# Nanobody substitutions against a Hyphomicrobiales helix-turn-helix regulator

The target was a helix-turn-helix transcriptional regulator from Hyphomicrobiales, possibly a single domain of it.

Target sequence: MGKFKTSRGPEKIANLSLRERECLLWVARGKSSWGIGVILGISENTVNFHIKNVMRKLEVTSRTVAAMKAVEFGIIEL

Starting nanobody, numbered sequentially along the chain: EVQLVESGGGLVQAGGSLRLSCAASGFTFSSATLYWYRQAPGKEREWVAAINSEGNTDYADSVKGRFTISRDNSKNTVYLQMNSLKPEDTAVYYCNVETETSSGRVANYWGQGTQVTVSS

Computed backbone of the complex, before any changes:
């Protein structure tokens, strides 16, 4: 597998599931995966799974950058 | 009505293999995230594996390299292929679906479970 591309514009951002958006919203609000799990009533492992998949979809390596991009492109609102 | 029915459990010797199936109905399977959990006697239910609608997977460290989750959207079925089984894998295995409800919320539904017993 080749190197991952840098992040691109809106066409790659549109396909987050509702749960992925919920997890990412709480990341943007500064919550840990444990805290997000408590808030949403799901395991920390499930939160981490969703965040990993968001990062893959957005082609970023940081949950903070993922959250910032999602806010920038209107996928989530603070 | 959401229904999840696990099957494929049984008794197997250590080192053996089993394939679990979970047949699903009552929701849009292709857009759902599917999980396998397990619960051994006297222990809390443990997250085992996940697969999302795009086919991305993840596993608990204790099963990584031995278990494989997969899905067949044409059959509305999620599978767990379990290889190199150990007595420590003995548990009731549950499938769980994470899906969007008609009200726009996310809900999780549980199956009844299937027993896996690994003998030494």

Every structure and binding outcome here came from prediction, and none was measured.

## V106I

The binder's V106, in CDR3, lay against the target's L18 and R19. Lengthening it to isoleucine made predicted binding weaker. I106 kept both partners, but the binder's E100 lost its packing on L18, suggesting that the extra carbon disturbed the fit of the loop. The starting design remained the incumbent.

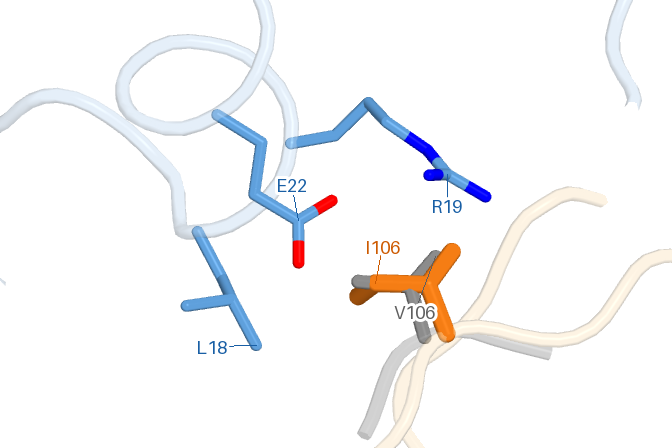
V106I beside target L18, R19 and E22, with the old side chain gray, the new one orange and target residues blue. These views use one predicted model apiece and draw its polar contacts as dashes; the text follows the consensus of the predictions, so the two can differ.

## N52V and E100N

The binder's N52, in CDR2, rested on target F49, and E100, in CDR3, on target L18. With both substitutions, the complex was predicted to form far less readily. No reliable pose emerged. Valine may have fitted poorly beside the ring, or asparagine may have been too short to cover L18; the variant could not separate these explanations.

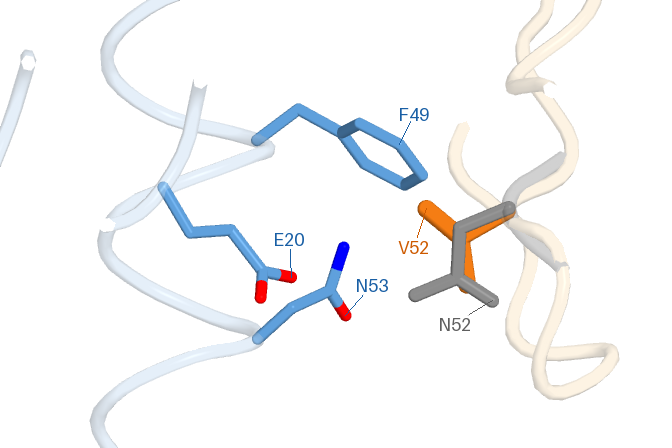
N52V overlaid on the incumbent's pose, with target E20, F49 and N53.

## T57W and V106D

The binder's T57, in CDR2, only grazed target F49, while V106 covered target L18 and R19. Engagement was expected to be severely impaired once the binder took on this pair. The model found no convincing placement. Aspartate could in principle pair with R19, but it would also put a charge against a leucine, and the bulky tryptophan was an equally plausible cause.

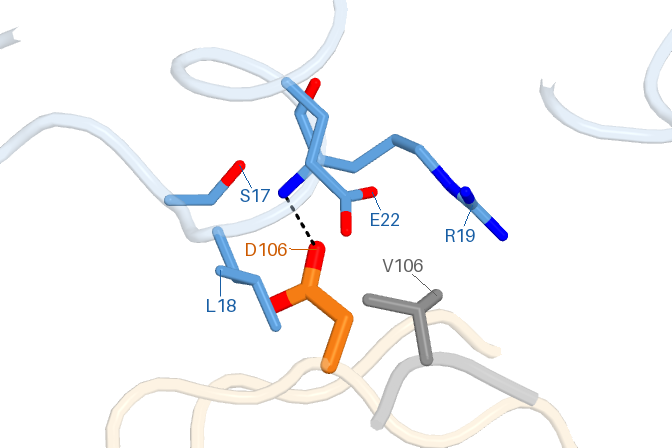
V106D with target S17, L18, R19 and E22.

## N56I and V106I

In CDR2, the binder's N56 leaned on target R56, and in CDR3, V106 met target L18 and R19. The change to two isoleucines hurt predicted binding badly. I106 held its contacts, but I56 only brushed target F49, N53 and R56. The binder's framework Y37 gained a hydrogen bond to target S43, while its W47 lost one to T46 and its E100 came off L18. Such scattered changes suggested that the whole binder had shifted.

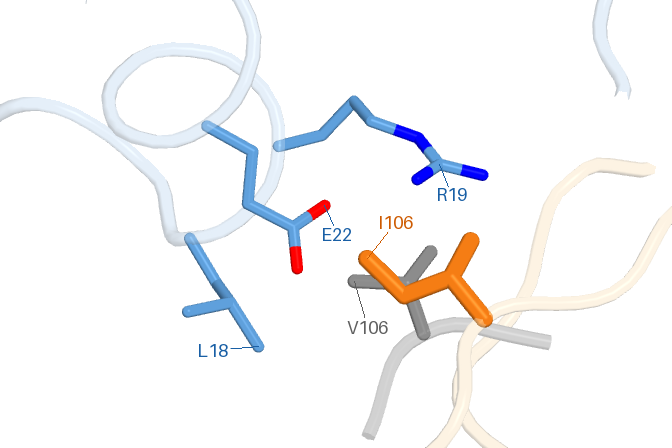
V106I with target L18, R19 and E22.

## N52D and V106I

Here the binder's N52, on target F49, was replaced along with V106, on target L18 and R19. The modelled effect was to reduce binding. Both positions kept their packing, and D52 added a hydrogen bond to target N53, but its negative charge sat close to target E20. Repulsion may have offset the new bond, although V106I had been unfavorable alone and could have explained the decline.

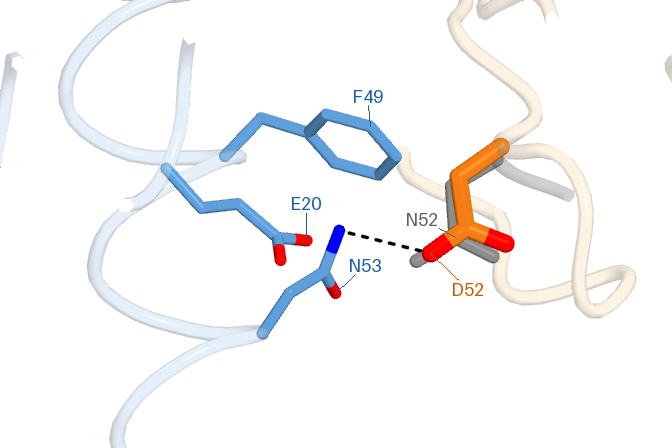
N52D with target E20, F49 and N53.

## N56I

This variant changed only the binder's N56, which lay against target R56. The substitution made computed binding weaker. Isoleucine still packed on the arginine, and the binder's E54 even gained a salt bridge to it, so the contacts did not explain the loss. Both isoleucines of the earlier N56I and V106I pair had now proved unfavorable separately.

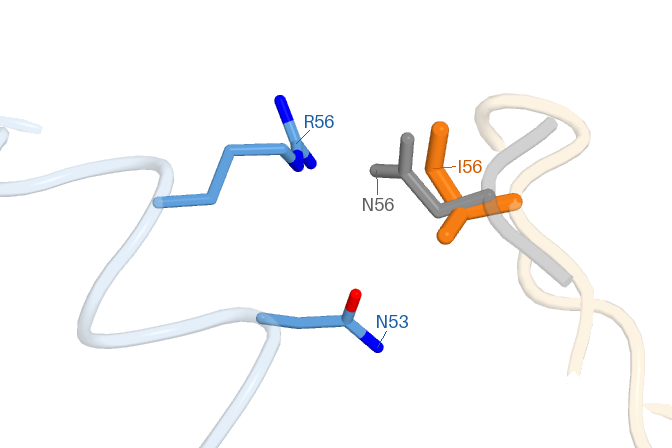
N56I with target N53 and R56.

## D58W

The binder's D58, in CDR2, packed against target F49 and formed a salt bridge with target K52. Upon D58W, the complex formed much less readily in the prediction. It had no dependable pose. Tryptophan could not replace the charge pairing, and its large ring may have crowded F49 instead of stacking on it.

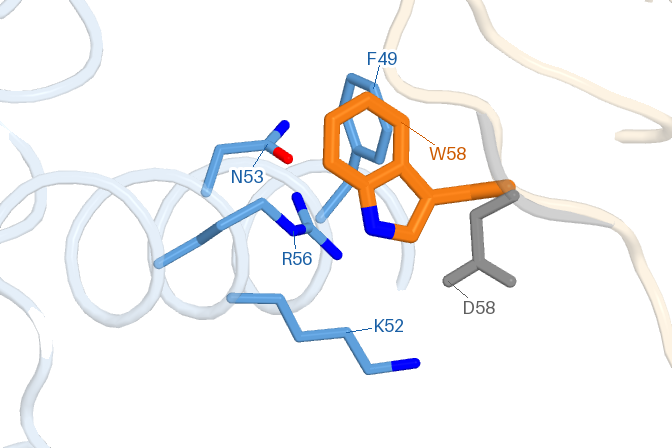
D58W overlaid on the incumbent's pose, with target F49, K52, N53 and R56.

## Y35K and A50P

The binder's Y35, in CDR1, lay on target T46 and hydrogen-bonded to target H50, while A50, in CDR2, touched target F49. With both replaced, engagement was predicted to be heavily impaired. The binder could not be placed with confidence. Lysine might have buried an unpaired charge, and proline might have distorted the strand leading into CDR2, but neither was tested alone.

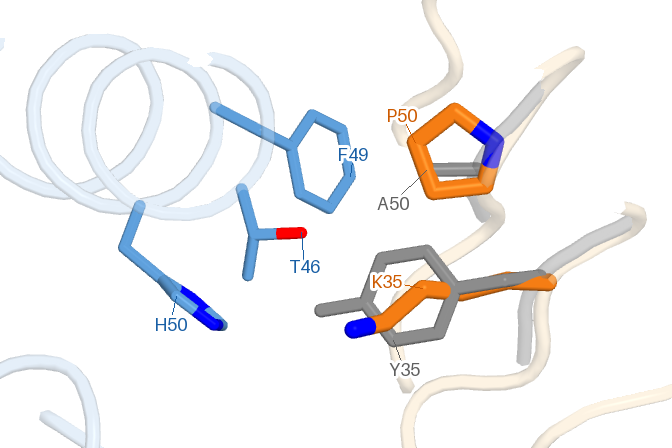
Y35K and A50P overlaid on the incumbent's pose, with target T46, F49 and H50.

## A50M and E100Y

The binder's A50 sat against target F49, and its E100 against target L18. Enlarging both hurt modelled binding sharply. No credible complex resulted. Methionine and tyrosine can suit such hydrophobic partners, so a lack of room at either site seemed the likelier problem.

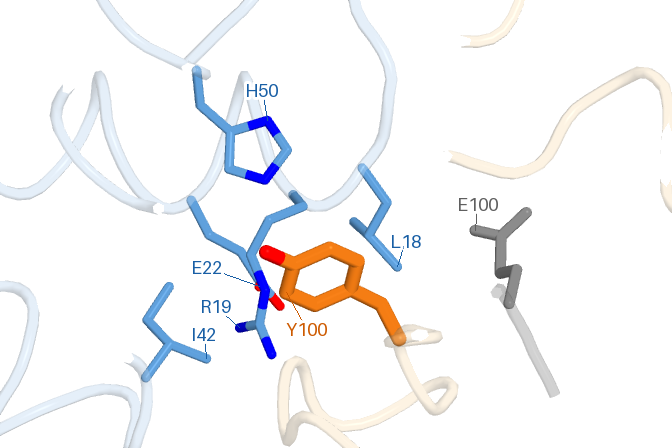
E100Y overlaid on the incumbent's pose, with target L18, R19, E22, I42 and H50.

## E100Q and G104A

Both CDR3 positions faced target L18, the binder's E100 packing on it and G104 barely reaching it. What this pair did was boost predicted binding. Q100 kept the packing, and A104 lightly touched target L18 and E22. Glutamine preserved the reach of glutamate without carrying a negative charge near E22, while alanine may have steadied the loop. Neither could be credited separately, and both went forward in the new incumbent.

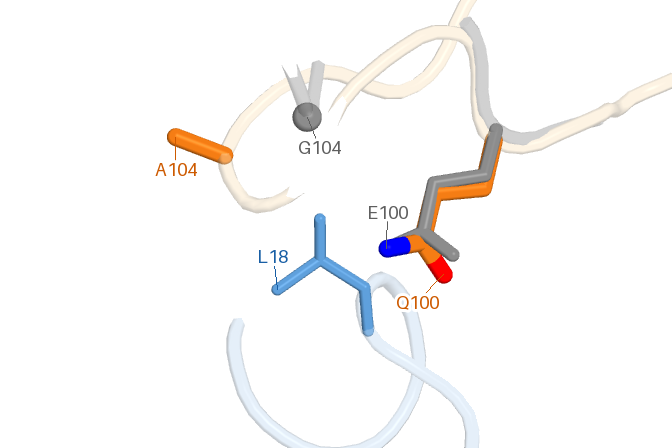
E100Q and G104A with target L18.

## E98A

The binder's E98, in CDR3, packed on target R19, formed a salt bridge with it and hydrogen-bonded to target H50. Trimming it to alanine made predicted binding far weaker. The model no longer settled on a pose. As a lone substitution, this was good evidence that the glutamate anchored CDR3, probably by linking those two target residues.

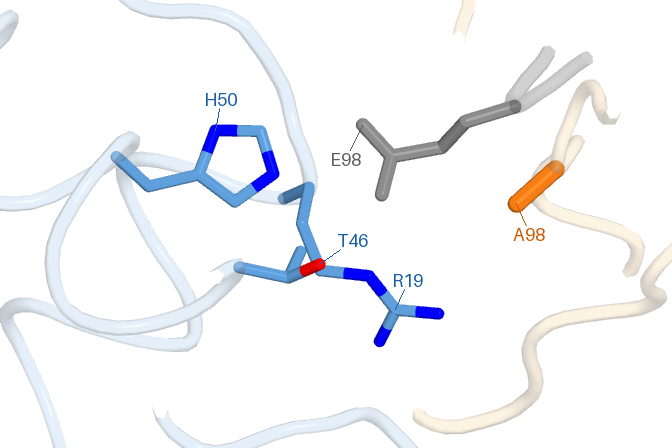
E98A overlaid on the incumbent's pose, with target R19, T46 and H50.

## N56D

In the incumbent, the binder's N56 both packed on target R56 and hydrogen-bonded to it. Upon N56D, the complex was computed to form far less readily. No trustworthy pose remained, although aspartate beside arginine might have been expected to form a salt bridge. The contacts gave no explanation; one possibility was too much negative charge in a loop already carrying E54 and D58.

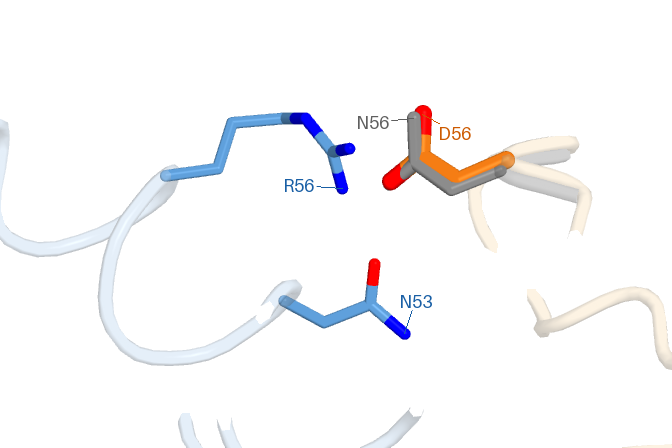
N56D overlaid on the incumbent's pose, with target N53 and R56.

## Y35T

The binder's Y35 packed on target T46 and hydrogen-bonded to target H50. When the binder took on threonine there, its predicted engagement was enhanced. T35 itself hardly touched T46, but the binder's T33 now packed on H50, and its Y37 both packed on and hydrogen-bonded to target S43. Meanwhile, the binder's N56 and E98 gave up their packing on target R56 and R19, respectively. Removing the large ring probably let neighboring residues settle against the target helix. This variant became the incumbent, carrying T35, Q100 and A104.

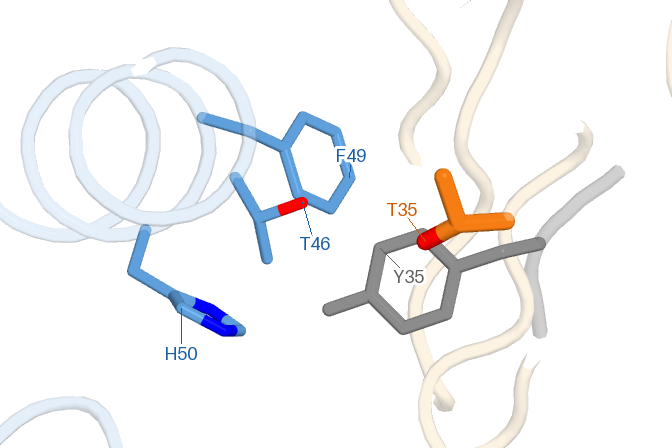
Y35T with target T46, F49 and H50.

## N52Q and E54M

The binder's N52 rested on target F49, and its CDR2 neighbor E54 formed a salt bridge with target K57 while lying near the like-charged target E20. The double change was very damaging to predicted binding. It yielded no reliable pose. Any relief from repulsion was apparently outweighed, whether by losing the salt bridge or by fitting a longer side chain at position 52.

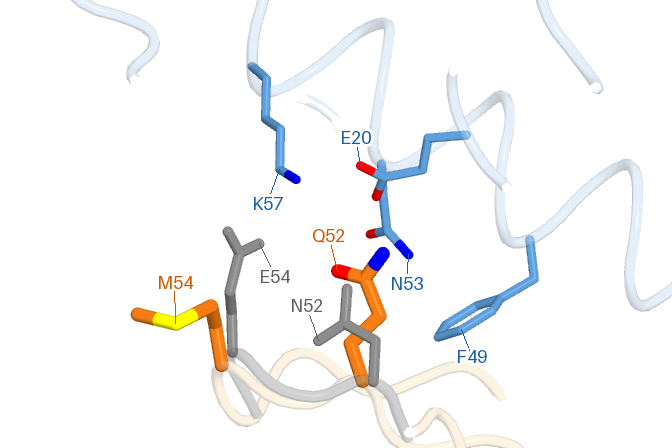
N52Q and E54M overlaid on the incumbent's pose, with target E20, F49, N53 and K57.

## A50L and R105Y

The binder's A50 touched target F49, and R105, in CDR3, skimmed target L18. The effect of these substitutions was to reduce computed binding greatly. The placement of the binder became uncertain. As with proline and methionine, leucine may have exceeded the space beside F49, though each had come with a second substitution.

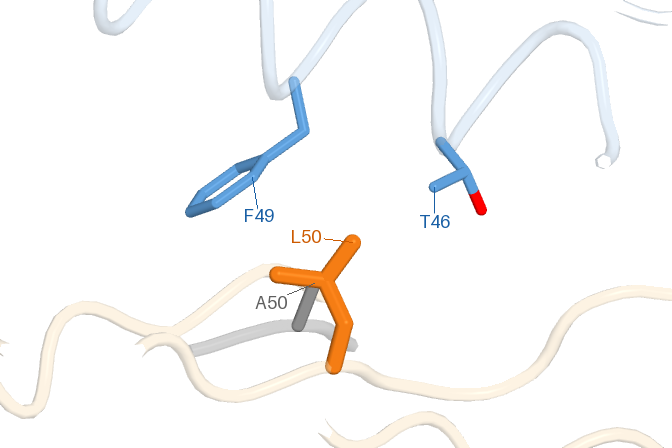
A50L with target T46 and F49.

## N52T and N56I

The binder's N52 packed on target F49, while N56 by now only brushed target F49, N53 and R56. Replacing both made modelled binding much weaker. The new side chains kept essentially the same contacts. Elsewhere, the binder's W47 gained packing on F49, and its E98 lost the packing it had acquired on target I42. These modest shifts did not account for so large a decline, although N56I had already been unfavorable in the starting design.

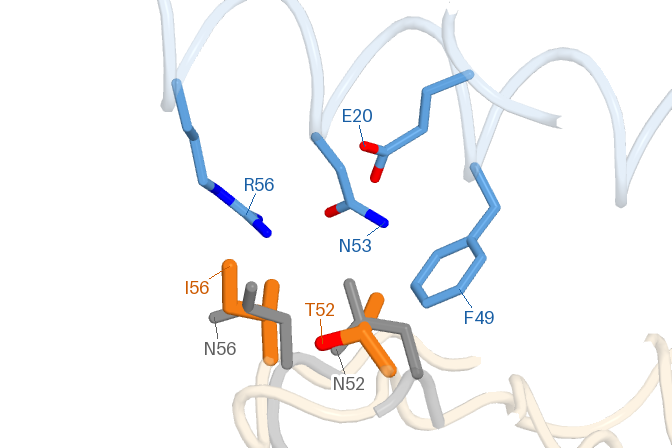
N52T and N56I with target E20, F49, N53 and R56.

## V106I alongside T35, Q100 and A104

The binder's V106 still lay against target L18 and R19 in the incumbent. Upon V106I, the predicted complex formed less readily. Isoleucine kept both contacts and nothing was lost elsewhere, so the displacement of E100 seen earlier could not be the general explanation. The preference for valine may have reflected a subtler matter of fit.

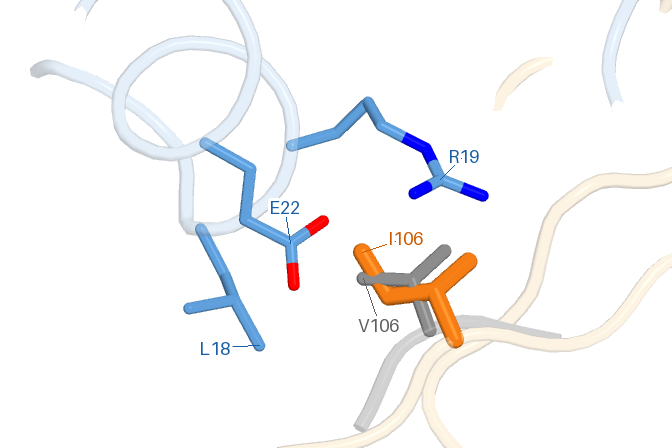
V106I with target L18, R19 and E22.

## N52K and E98K

The binder's N52 lay on target F49, while its E98 paired with target R19, packed on I42 and hydrogen-bonded to H50. With lysines at both positions, engagement was expected to be drastically impaired. No convincing pose was found. Facing R19 with a positive charge was a likely cause, consistent with E98A, though the lysine at binder position 52 may have contributed.

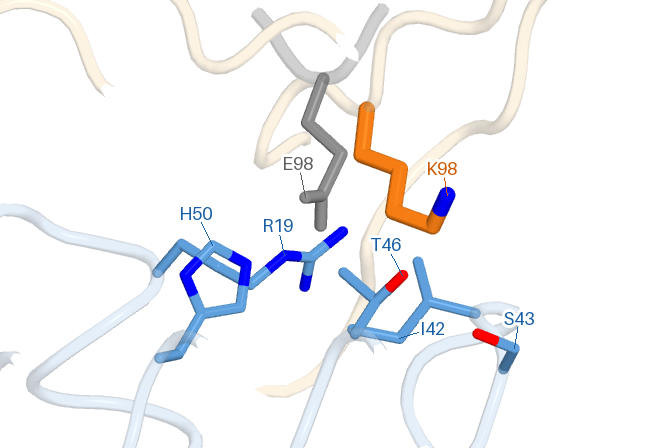
E98K overlaid on the incumbent's pose, with target R19, I42, S43, T46 and H50.

## The resulting design

The best design overall carried Y35T, E100Q and G104A. It was predicted to bind far better than the starting nanobody, with a confidently modelled interface.

Final sequence: EVQLVESGGGLVQAGGSLRLSCAASGFTFSSATLTWYRQAPGKEREWVAAINSEGNTDYADSVKGRFTISRDNSKNTVYLQMNSLKPEDTAVYYCNVETQTSSARVANYWGQGTQVTVSS

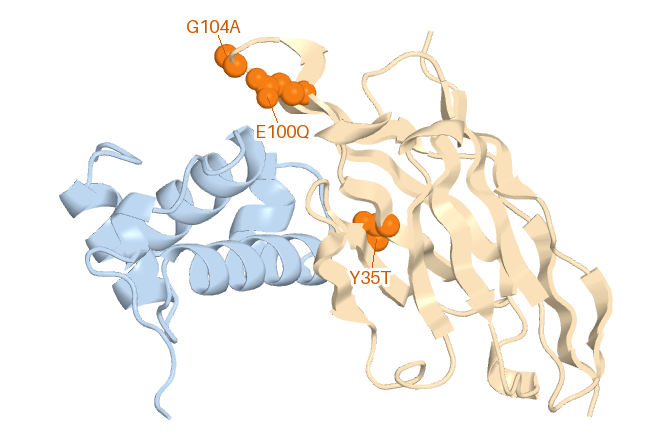
The whole final complex, with the target pale blue, the binder pale orange and side chains that differ from the start as orange spheres.

## What the predictions favored against this target

The predictions favored a binder that surrounded target F49 with compact side chains, here T33, A50, N52 and D58. Every variant that altered A50 or N52 fared worse, although always with another substitution present. Threonine was preferred to tyrosine at binder position 35. In that arrangement T33 reached target H50, framework Y37 hydrogen-bonded to target S43 and T46, and W47 packed on N45 and hydrogen-bonded to T46.

Acidic side chains were favored where they had basic partners: binder E98 with target R19, D58 with K52 and, on less direct evidence, E54 with K57. Replacing E98 or D58 alone was enough to lose the predicted pose. Yet a nearby positive charge did not guarantee that an acid would help, since asparagine outperformed both aspartate and isoleucine opposite target R56.

Over target L18, the predictions favored valine at binder position 106 and the combination of neutral Q100 with A104. They argued against lengthening V106, adding bulk around F49 and giving up the established salt bridges.